Mutating a minibinder against nucleoside-triphosphatase THEP1

The target was nucleoside-triphosphatase THEP1, with this sequence: MKILITGRPGVGKTTLIKKLSRLLQNAGGFYTEEMREGEKRIGFKIITLDGEEGILARTDLPSPYRVGKYYVNLKDLEEIGVRSLERAFQEKDLIIVDEIGKMELLSRKFREVVEKIFDSEKDVIATIKKSSDPFVEKIKNRNDVVIFELNEKNRNSLLNEILSVLKFNRGEKQ

The starting minibinder had this sequence: STEREYRLILKEIKLNLERARNTKDKDYKKMYLQIAKIFLILADKRGFNTPEIKRLKKEYERLAQ

The two are predicted to dock like this:
């Protein structure tokens, strides 16, 4: 089962993913969260479902890899984020990828592990932005991928529907 | 059992296609169609390729235009 979740920034995609991963059990991978100084967003961190943390990007990180005003920490992305996906592929029933985005796609290792995961029989929940990236479009156009747009109107109903479908597919009682 | 699973998958496809057909909300229509697609994918993975599944797949394609 391959589920992609889209929506506007700040609509609650990460919150939805965290709720699903807790309610479904036996999940692995990572999600991302904003880093702030007061009201100012200064970067993003990587948080794995087994409790590891790293830095995805910051405004004040001297790195050759840049997306907008943020400098990307490929080392943490690969050694924490990608490794968590590899572990989940070996050990878990459900793989969380938050997010398949411009920063993450700078990593060849990230692209390779995501392709392997989508080519497998594993259940996957991933977030995406509206993007023209050829990699993202290939995933969106797979025959086995479904895409939900999260918004304020459907936030609760979408959670319940995805949960129900994944519990059915995994043989779990609702 | 395989028969019970087939009937549950079939029921979910029919229900969500009916919901998609009858809702006026574009966002909920898209959501119901994606849920129906999930169960069509599950039917394929389970090897359920009955005339009724084929008919429902065509109905899905018509509604998803």
């Amino acid at each position: 089962m391959k589920i992609l979740i889209t929506g506007r920034p700040g609509v609650g995609k990460t919150t939805l993913i965290k709720k699903l991963s807790r309610l479904l059990q036996n999940a692995g991978g990572f999600y991302t969260e904003e880093m702030r100084e007061g009201e100012k967003r200064i970067g993003f961190k990587i948080i794995t479902l087994d409790g590891e943390e790293g830095i995805l990007a910051r405004t004040d990180l001297p790195s050759p890899y840049r997306v907008g005003k943020y400098y990307v920490n490929l080392k943490d992305l690969e050694e924490i984020g990608v490794r968590s996906l590899e572990r989940a592929f070996q050990e878990k029933d459900l793989i969380i990828v938050d997010e398949i985005g411009k920063m993450e796609l700078l990593s060849r290792k990230f692209r390779e592990v995501v392709e392997k995961i989508f080519d497998s029989e594993k259940d996957v929940i991933a977030t995406i932005k509206k993007s023209s990236d050829p990699f993202v479009e290939k995933i969106k156009n797979r025959n086995d991928v479904v895409i939900f747009e999260l918004n304020e109107k459907n936030r609760n109903s979408l959670l319940n529907e995805i949960l129900s479908v994944l519990k059915f597919n995994r043989g779990e009682k609702q | 059992s395989t028969e019970r699973e087939y009937r549950l998958i079939l029921k979910e496809i029919k229900l969500n296609l009916e919901r998609a057909r009858n809702t006026k909300d574009k966002d909920y229509k898209k959501m119901y169609l994606q849920i129906a697609k999930i169960f069509l994918i599950l039917a394929d993975k389970r090897g359920f390729n009955t005339p009724e599944i084929k008919r429902l797949k065509k109905e899905y394609e018509r509604l998803a235009q």

All structures and changes in binding described here were computed, not measured.

The first candidate put methionine in place of Glu12, a residue in the binder's first helix with no lasting contact with the target. It was predicted to bind more weakly than the starting design, which remained the running best. Methionine found no steady partner either, and the binder's Lys37 lost its hydrogen bond to the backbone of target Val145. Nothing at the mutated site itself explained the decline.

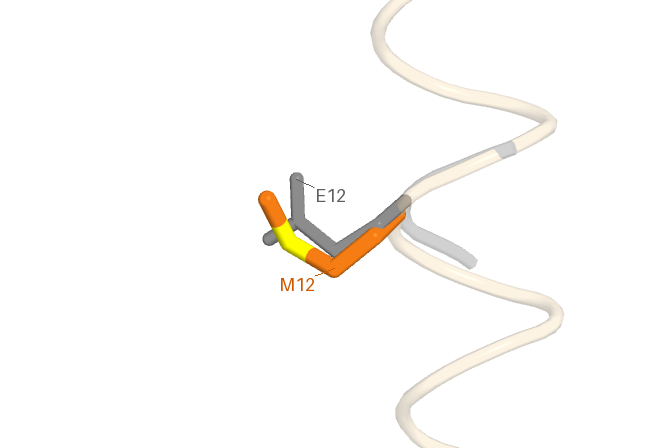
Methionine in place of Glu12, with the old side chain gray and the new one orange; target residues, blue in these close-ups, are too distant to be drawn here. Here and below, any dashes link polar atoms that lie close in one sampled model; the discussion ignores those that don't recur across predictions.

Next came leucine in place of Ile35, which lay in the binder's second helix against target Phe148 and Glu161. Predicted binding improved, and this candidate became the running best. Leucine touched the same residues. It is as large and hydrophobic as isoleucine but branches farther from the backbone, so it may have fitted the site better, and it also tends to favor a helix.

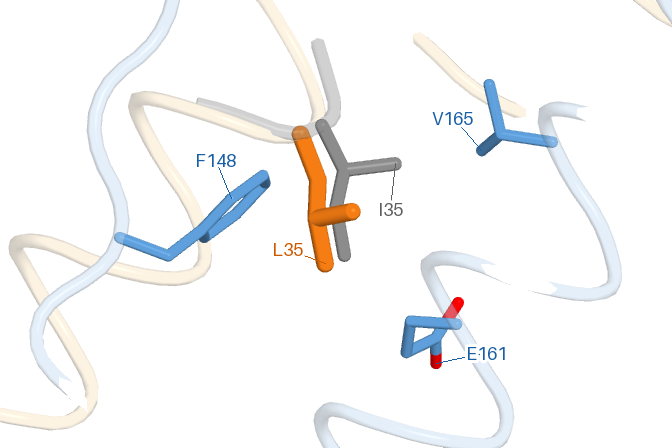
Leucine in place of Ile35, with target Phe148, Glu161 and Val165.

With Leu35 carried forward, tyrosine was tried in place of Leu42, a second-helix residue touching target Met1, Phe168 and Asn169. Predicted affinity was about the same, so the leucine stayed. Tyrosine kept those partners, suggesting that the site had room for a ring but gained little from one.

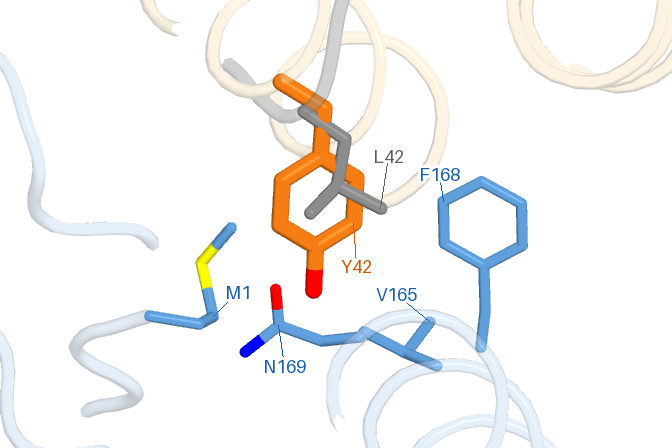
Tyrosine in place of Leu42, with target Met1, Val165, Phe168 and Asn169.

Another candidate had lysine in place of Arg19, in the binder's first helix. The arginine had formed a salt bridge with target Glu161 in the starting design but only grazed it in the running best. The candidate scored level with the running best and was not kept. Lysine made no steady contact, and so marginal an interaction was probably cheap to lose.

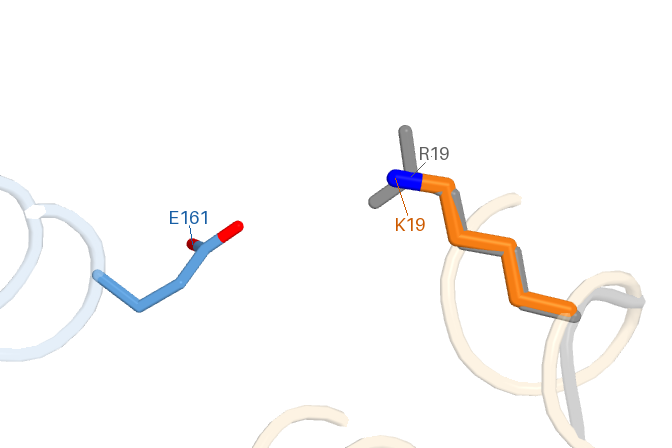
Lysine in place of Arg19, with target Glu161.

Asparagine was then put in place of the binder's Ile38, which sat in the second helix against a hydrophobic patch of target Met1, Val146, Phe148 and Val165. The mutation was computed to be strongly unfavorable and was dropped. The binder could no longer be placed reliably on the target. A likely reason is that an amide buried among nonpolar side chains gives up its hydrogen bonds to water and gets none back.

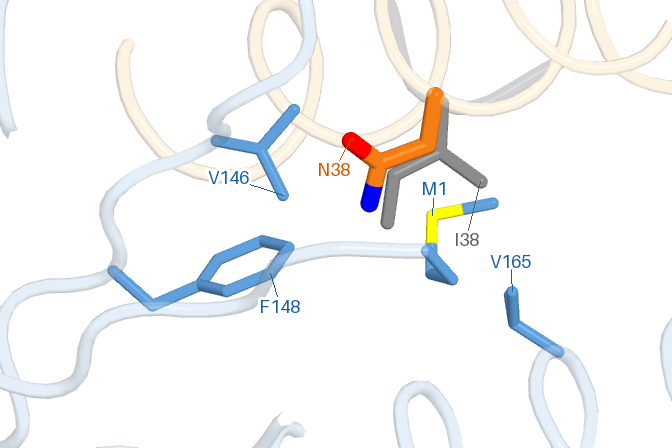
Asparagine in place of Ile38, laid onto the earlier design's pose, with target Met1, Val146, Phe148 and Val165.

The next candidate carried serine in place of Tyr28. Early in the binder's second helix, this tyrosine rested against target Lys153 and Asn154 and hydrogen-bonded to the Lys153 backbone. Predicted binding was essentially unchanged, and the running best stood. Serine had no steady hold on the target, while the binder's Arg46 gained a hydrogen bond to target Asn169. Either that compensated, or the tyrosine's polar surroundings had contributed little.

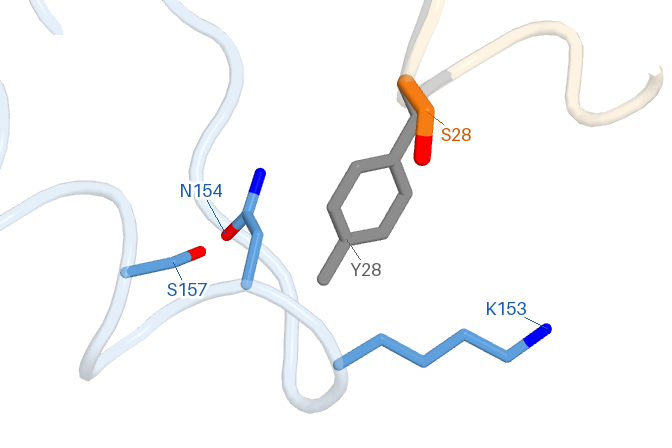
Serine in place of Tyr28, with target Lys153, Asn154 and Ser157.

Aspartate was tried in place of Leu8, which leaned on target Phe168 from the binder's first helix. This candidate was predicted to bind more tightly and became the running best, now carrying Asp8 and Leu35. Aspartate still touched Phe168. Elsewhere, the binder's Phe39 regained contact with that ring and its Arg46 hydrogen-bonded to target Asn169, while its Leu42 lost target Met1 and Asn169. A carboxylate is no natural partner for a phenyl ring, and both gains had also appeared in neutral candidates, so the contacts did not clearly explain the result.

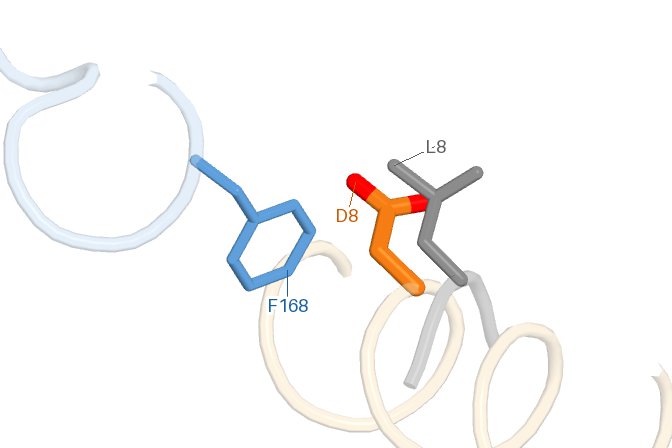
Aspartate in place of Leu8, with target Phe168.

Glutamine was then put in place of the binder's Leu35, the neighbor of target Phe148 and Glu161. Predicted affinity was much lower, and leucine was retained. The model gave no dependable arrangement of the complex. Although Glu161 is charged, the site probably needed a nonpolar side chain to cover Phe148.

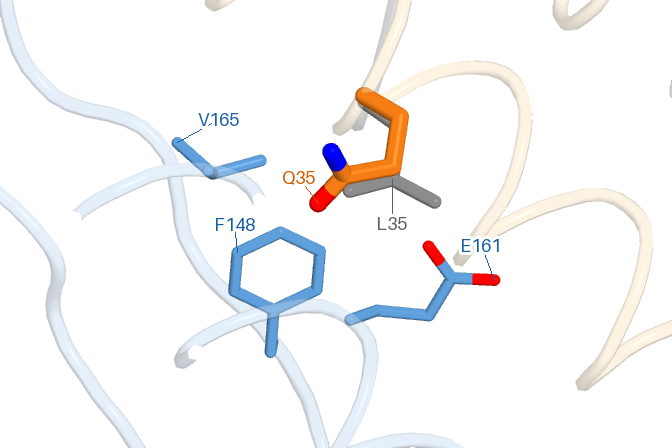
Glutamine in place of Leu35, laid onto the earlier design's pose, with target Phe148, Glu161 and Val165.

One helical turn away, glutamine was tried in place of the binder's Met31, which touched target Phe148 and Leu158. This made no appreciable difference to predicted binding, so methionine stayed. Glutamine preserved those contacts and added a hydrogen bond to target Asn154. Position 31 seemed to lie at the border of the hydrophobic patch, where an amide could find a polar partner.

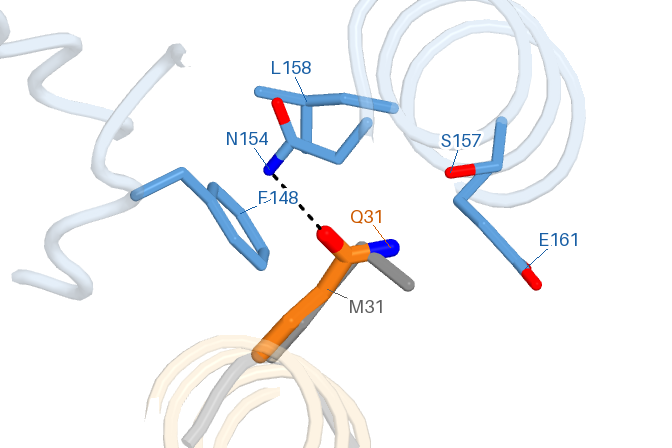
Glutamine in place of Met31, with target Phe148, Asn154, Ser157, Leu158 and Glu161.

The following candidate had isoleucine in place of Gln34. From the binder's second helix, the glutamine lay against target Ile147 and Phe148 and hydrogen-bonded to the backbone of Ile147, in a strand. It scored far below the running best and was discarded. Isoleucine touched target Val146 and Phe148, but its side chain cannot form hydrogen bonds. The binder's Lys37 also lost its bond to the Val145 backbone, and its Tyr28 no longer rested on target Lys153 and Asn154. Extra hydrophobicity apparently could not replace polar pairing with the strand.

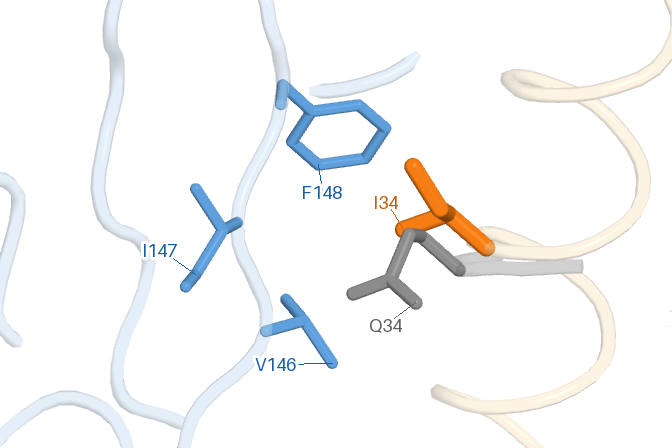
Isoleucine in place of Gln34, with target Val146, Ile147 and Phe148.

Methionine was next tried in place of the binder's Leu35, against target Phe148 and Glu161. Predicted binding was reduced, leaving the running best as it was. Methionine kept both partners and even reached target Val165, so a wider reach did not mean a better fit. Its flexible, unbranched chain may have filled the space less snugly or cost more to hold still.

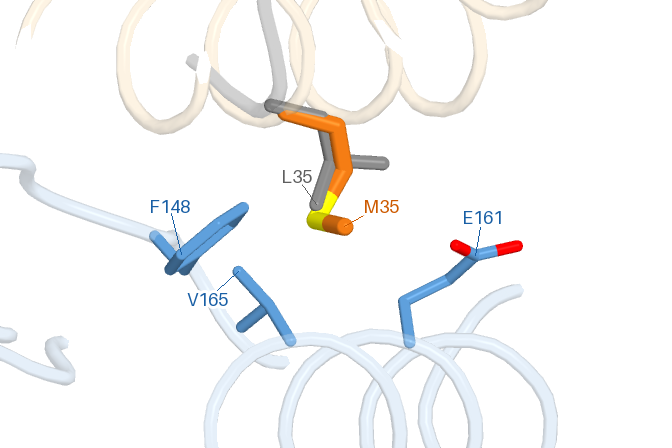
Methionine in place of Leu35, with target Phe148, Glu161 and Val165.

Another candidate put alanine in place of the same leucine, again beside target Phe148 and Glu161. It was predicted to bind far more weakly and was set aside. Alanine touched Glu161 but no longer reached Phe148, probably leaving a gap over the ring. Being nonpolar was apparently not enough without some bulk.

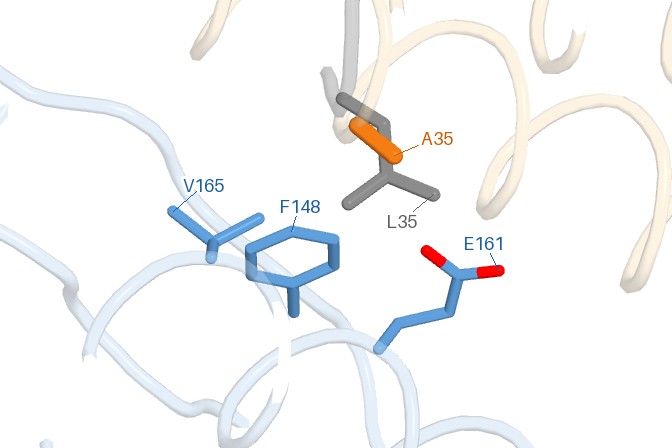
Alanine in place of Leu35, with target Phe148, Glu161 and Val165.

Glutamate was also tried in place of the binder's Leu35, facing target Phe148 and Glu161. This mutation was computed to be highly unfavorable, and leucine again remained. No trustworthy binding position emerged. In the earlier arrangement, the carboxylate would have been buried against an aromatic ring and close to the like charge of Glu161, both plausible penalties.

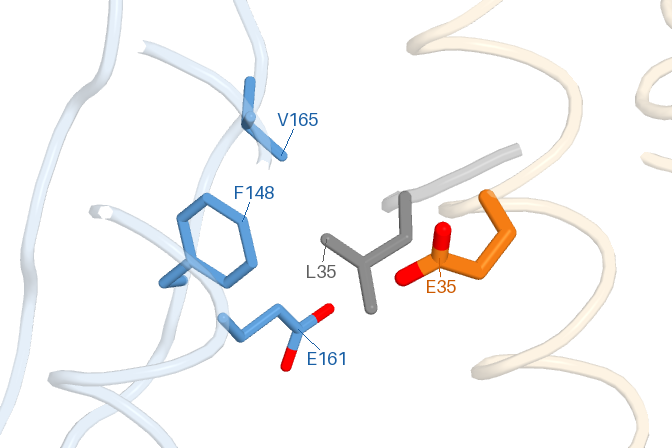
Glutamate in place of Leu35, with target Phe148, Glu161 and Val165.

Then came glutamate in place of Phe39, which extended from the binder's second helix to target Val165 and Phe168. Predicted affinity was far lower, so the mutation was not adopted. The model could not settle on how the proteins met. Exchanging a large ring for a charge probably stripped the cover from this hydrophobic part of the target's helix.

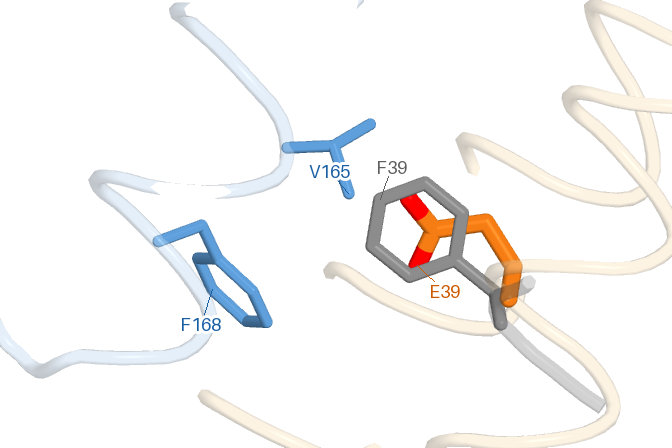
Glutamate in place of Phe39, with target Val165 and Phe168.

The next candidate had alanine in place of the binder's Ile38, which faced target Met1, Val146, Phe148 and Val165. It scored above the running best and replaced it, adding Ala38 to Asp8 and Leu35. Alanine lost Phe148 but kept the other partners. Around it, the binder's Glu12 gained contact with target Phe168, Ile41 with Met1 and Leu42 with Asn169, though binder Lys45 lost its salt bridge to target Glu121. A small, helix-favoring side chain may have let the binder settle more comfortably. This suggested that asparagine had suffered here from its polarity rather than from a lack of bulk.

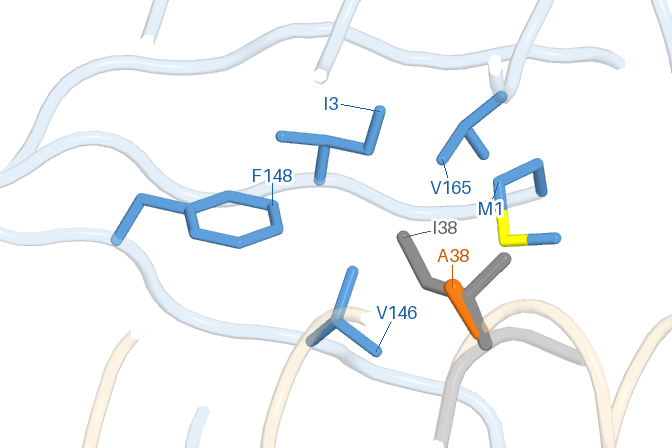
Alanine in place of Ile38, with target Met1, Ile3, Val146, Phe148 and Val165.

On this new background, tyrosine was put in place of Ile9, a first-helix residue that only brushed target Phe168. Predicted binding stayed about level, and isoleucine was kept. Tyrosine made firmer contact with Phe168, but the binder's Leu42 lost that ring, and its Arg46 lost hydrogen bonds to the backbone of target Phe168 and Asn169. The gains and losses may have cancelled.

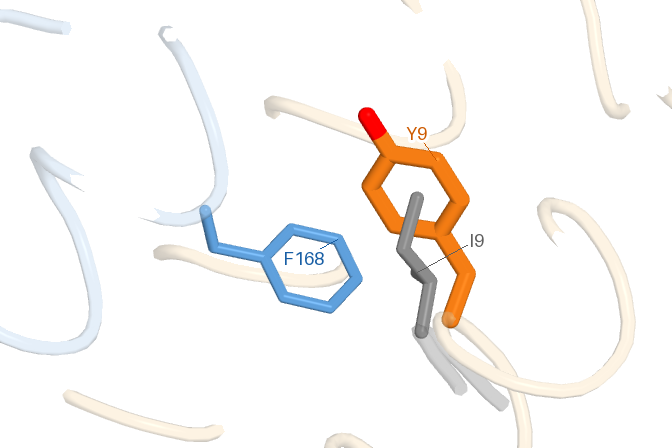
Tyrosine in place of Ile9, with target Phe168.

Tyrosine was then tried in place of the binder's Phe39, against target Val165 and Phe168. The candidate scored about the same as the running best and was not carried forward. Its contacts were unchanged. Unlike glutamate, tyrosine preserved the ring, which was probably what mattered, and its hydroxyl found no steady partner.

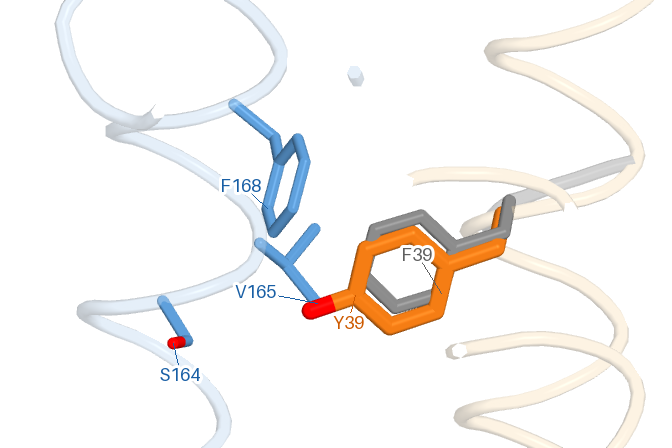
Tyrosine in place of Phe39, with target Ser164, Val165 and Phe168.

A further candidate carried phenylalanine in place of the binder's Leu42, which now touched target Phe168 and Asn169. Predicted affinity was effectively unchanged, so leucine stayed. The ring also reached target Met1 and Val165, and binder Lys45 recovered its salt bridge to target Glu121. However, the binder's Glu12 lost target Phe168 and its Arg46 lost the backbone hydrogen bonds. As with tyrosine here, extra bulk seemed to fit without bringing a net benefit.

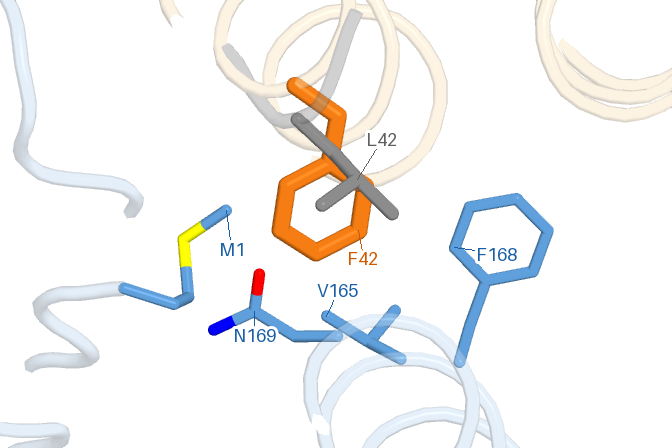
Phenylalanine in place of Leu42, with target Met1, Val165, Phe168 and Asn169.

The best design overall had aspartate in place of Leu8, leucine in place of Ile35 and alanine in place of Ile38. It was predicted to bind far more tightly than the starting design, with a confidently modelled interface. Its sequence was: STEREYRDILKEIKLNLERARNTKDKDYKKMYLQLAKAFLILADKRGFNTPEIKRLKKEYERLAQ

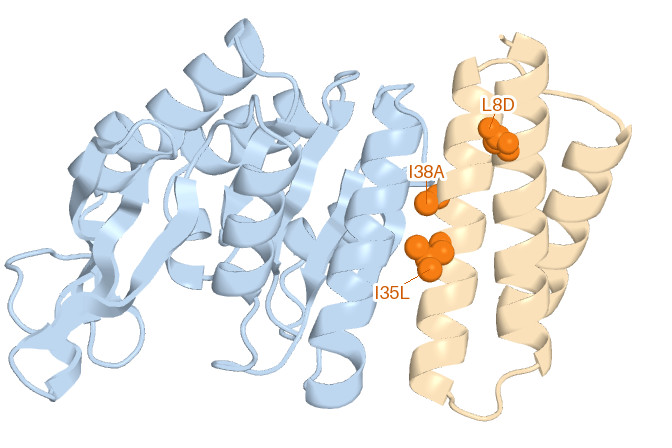
The final complex, with the target pale blue, the binder pale orange and the side chains that differ from the start as orange spheres.

For this target, the predictions favor a helix laid across the hydrophobic surface of Met1, Val146, Phe148, Val165 and Phe168, with binder positions 34, 35, 38 and 39 carrying the interface. They favor glutamine at 34 to hydrogen-bond with the target's Ile147 backbone, leucine at 35 to cover Phe148, a small nonpolar alanine at 38, and an aromatic ring at 39 against Val165 and Phe168. Aspartate is preferred over leucine at binder position 8, for unclear reasons, while positions 9, 19, 28, 31 and 42 tolerated the substitutions tried without a predicted gain.

The predictions disfavor polar or charged side chains at binder position 35, an amide at 38, a negative charge at 39 and the loss of hydrogen bonding at 34. Alanine or methionine at 35 and methionine at 12 are also best avoided. Overall, they favor matching side-chain size and polarity to each site over simply adding contacts.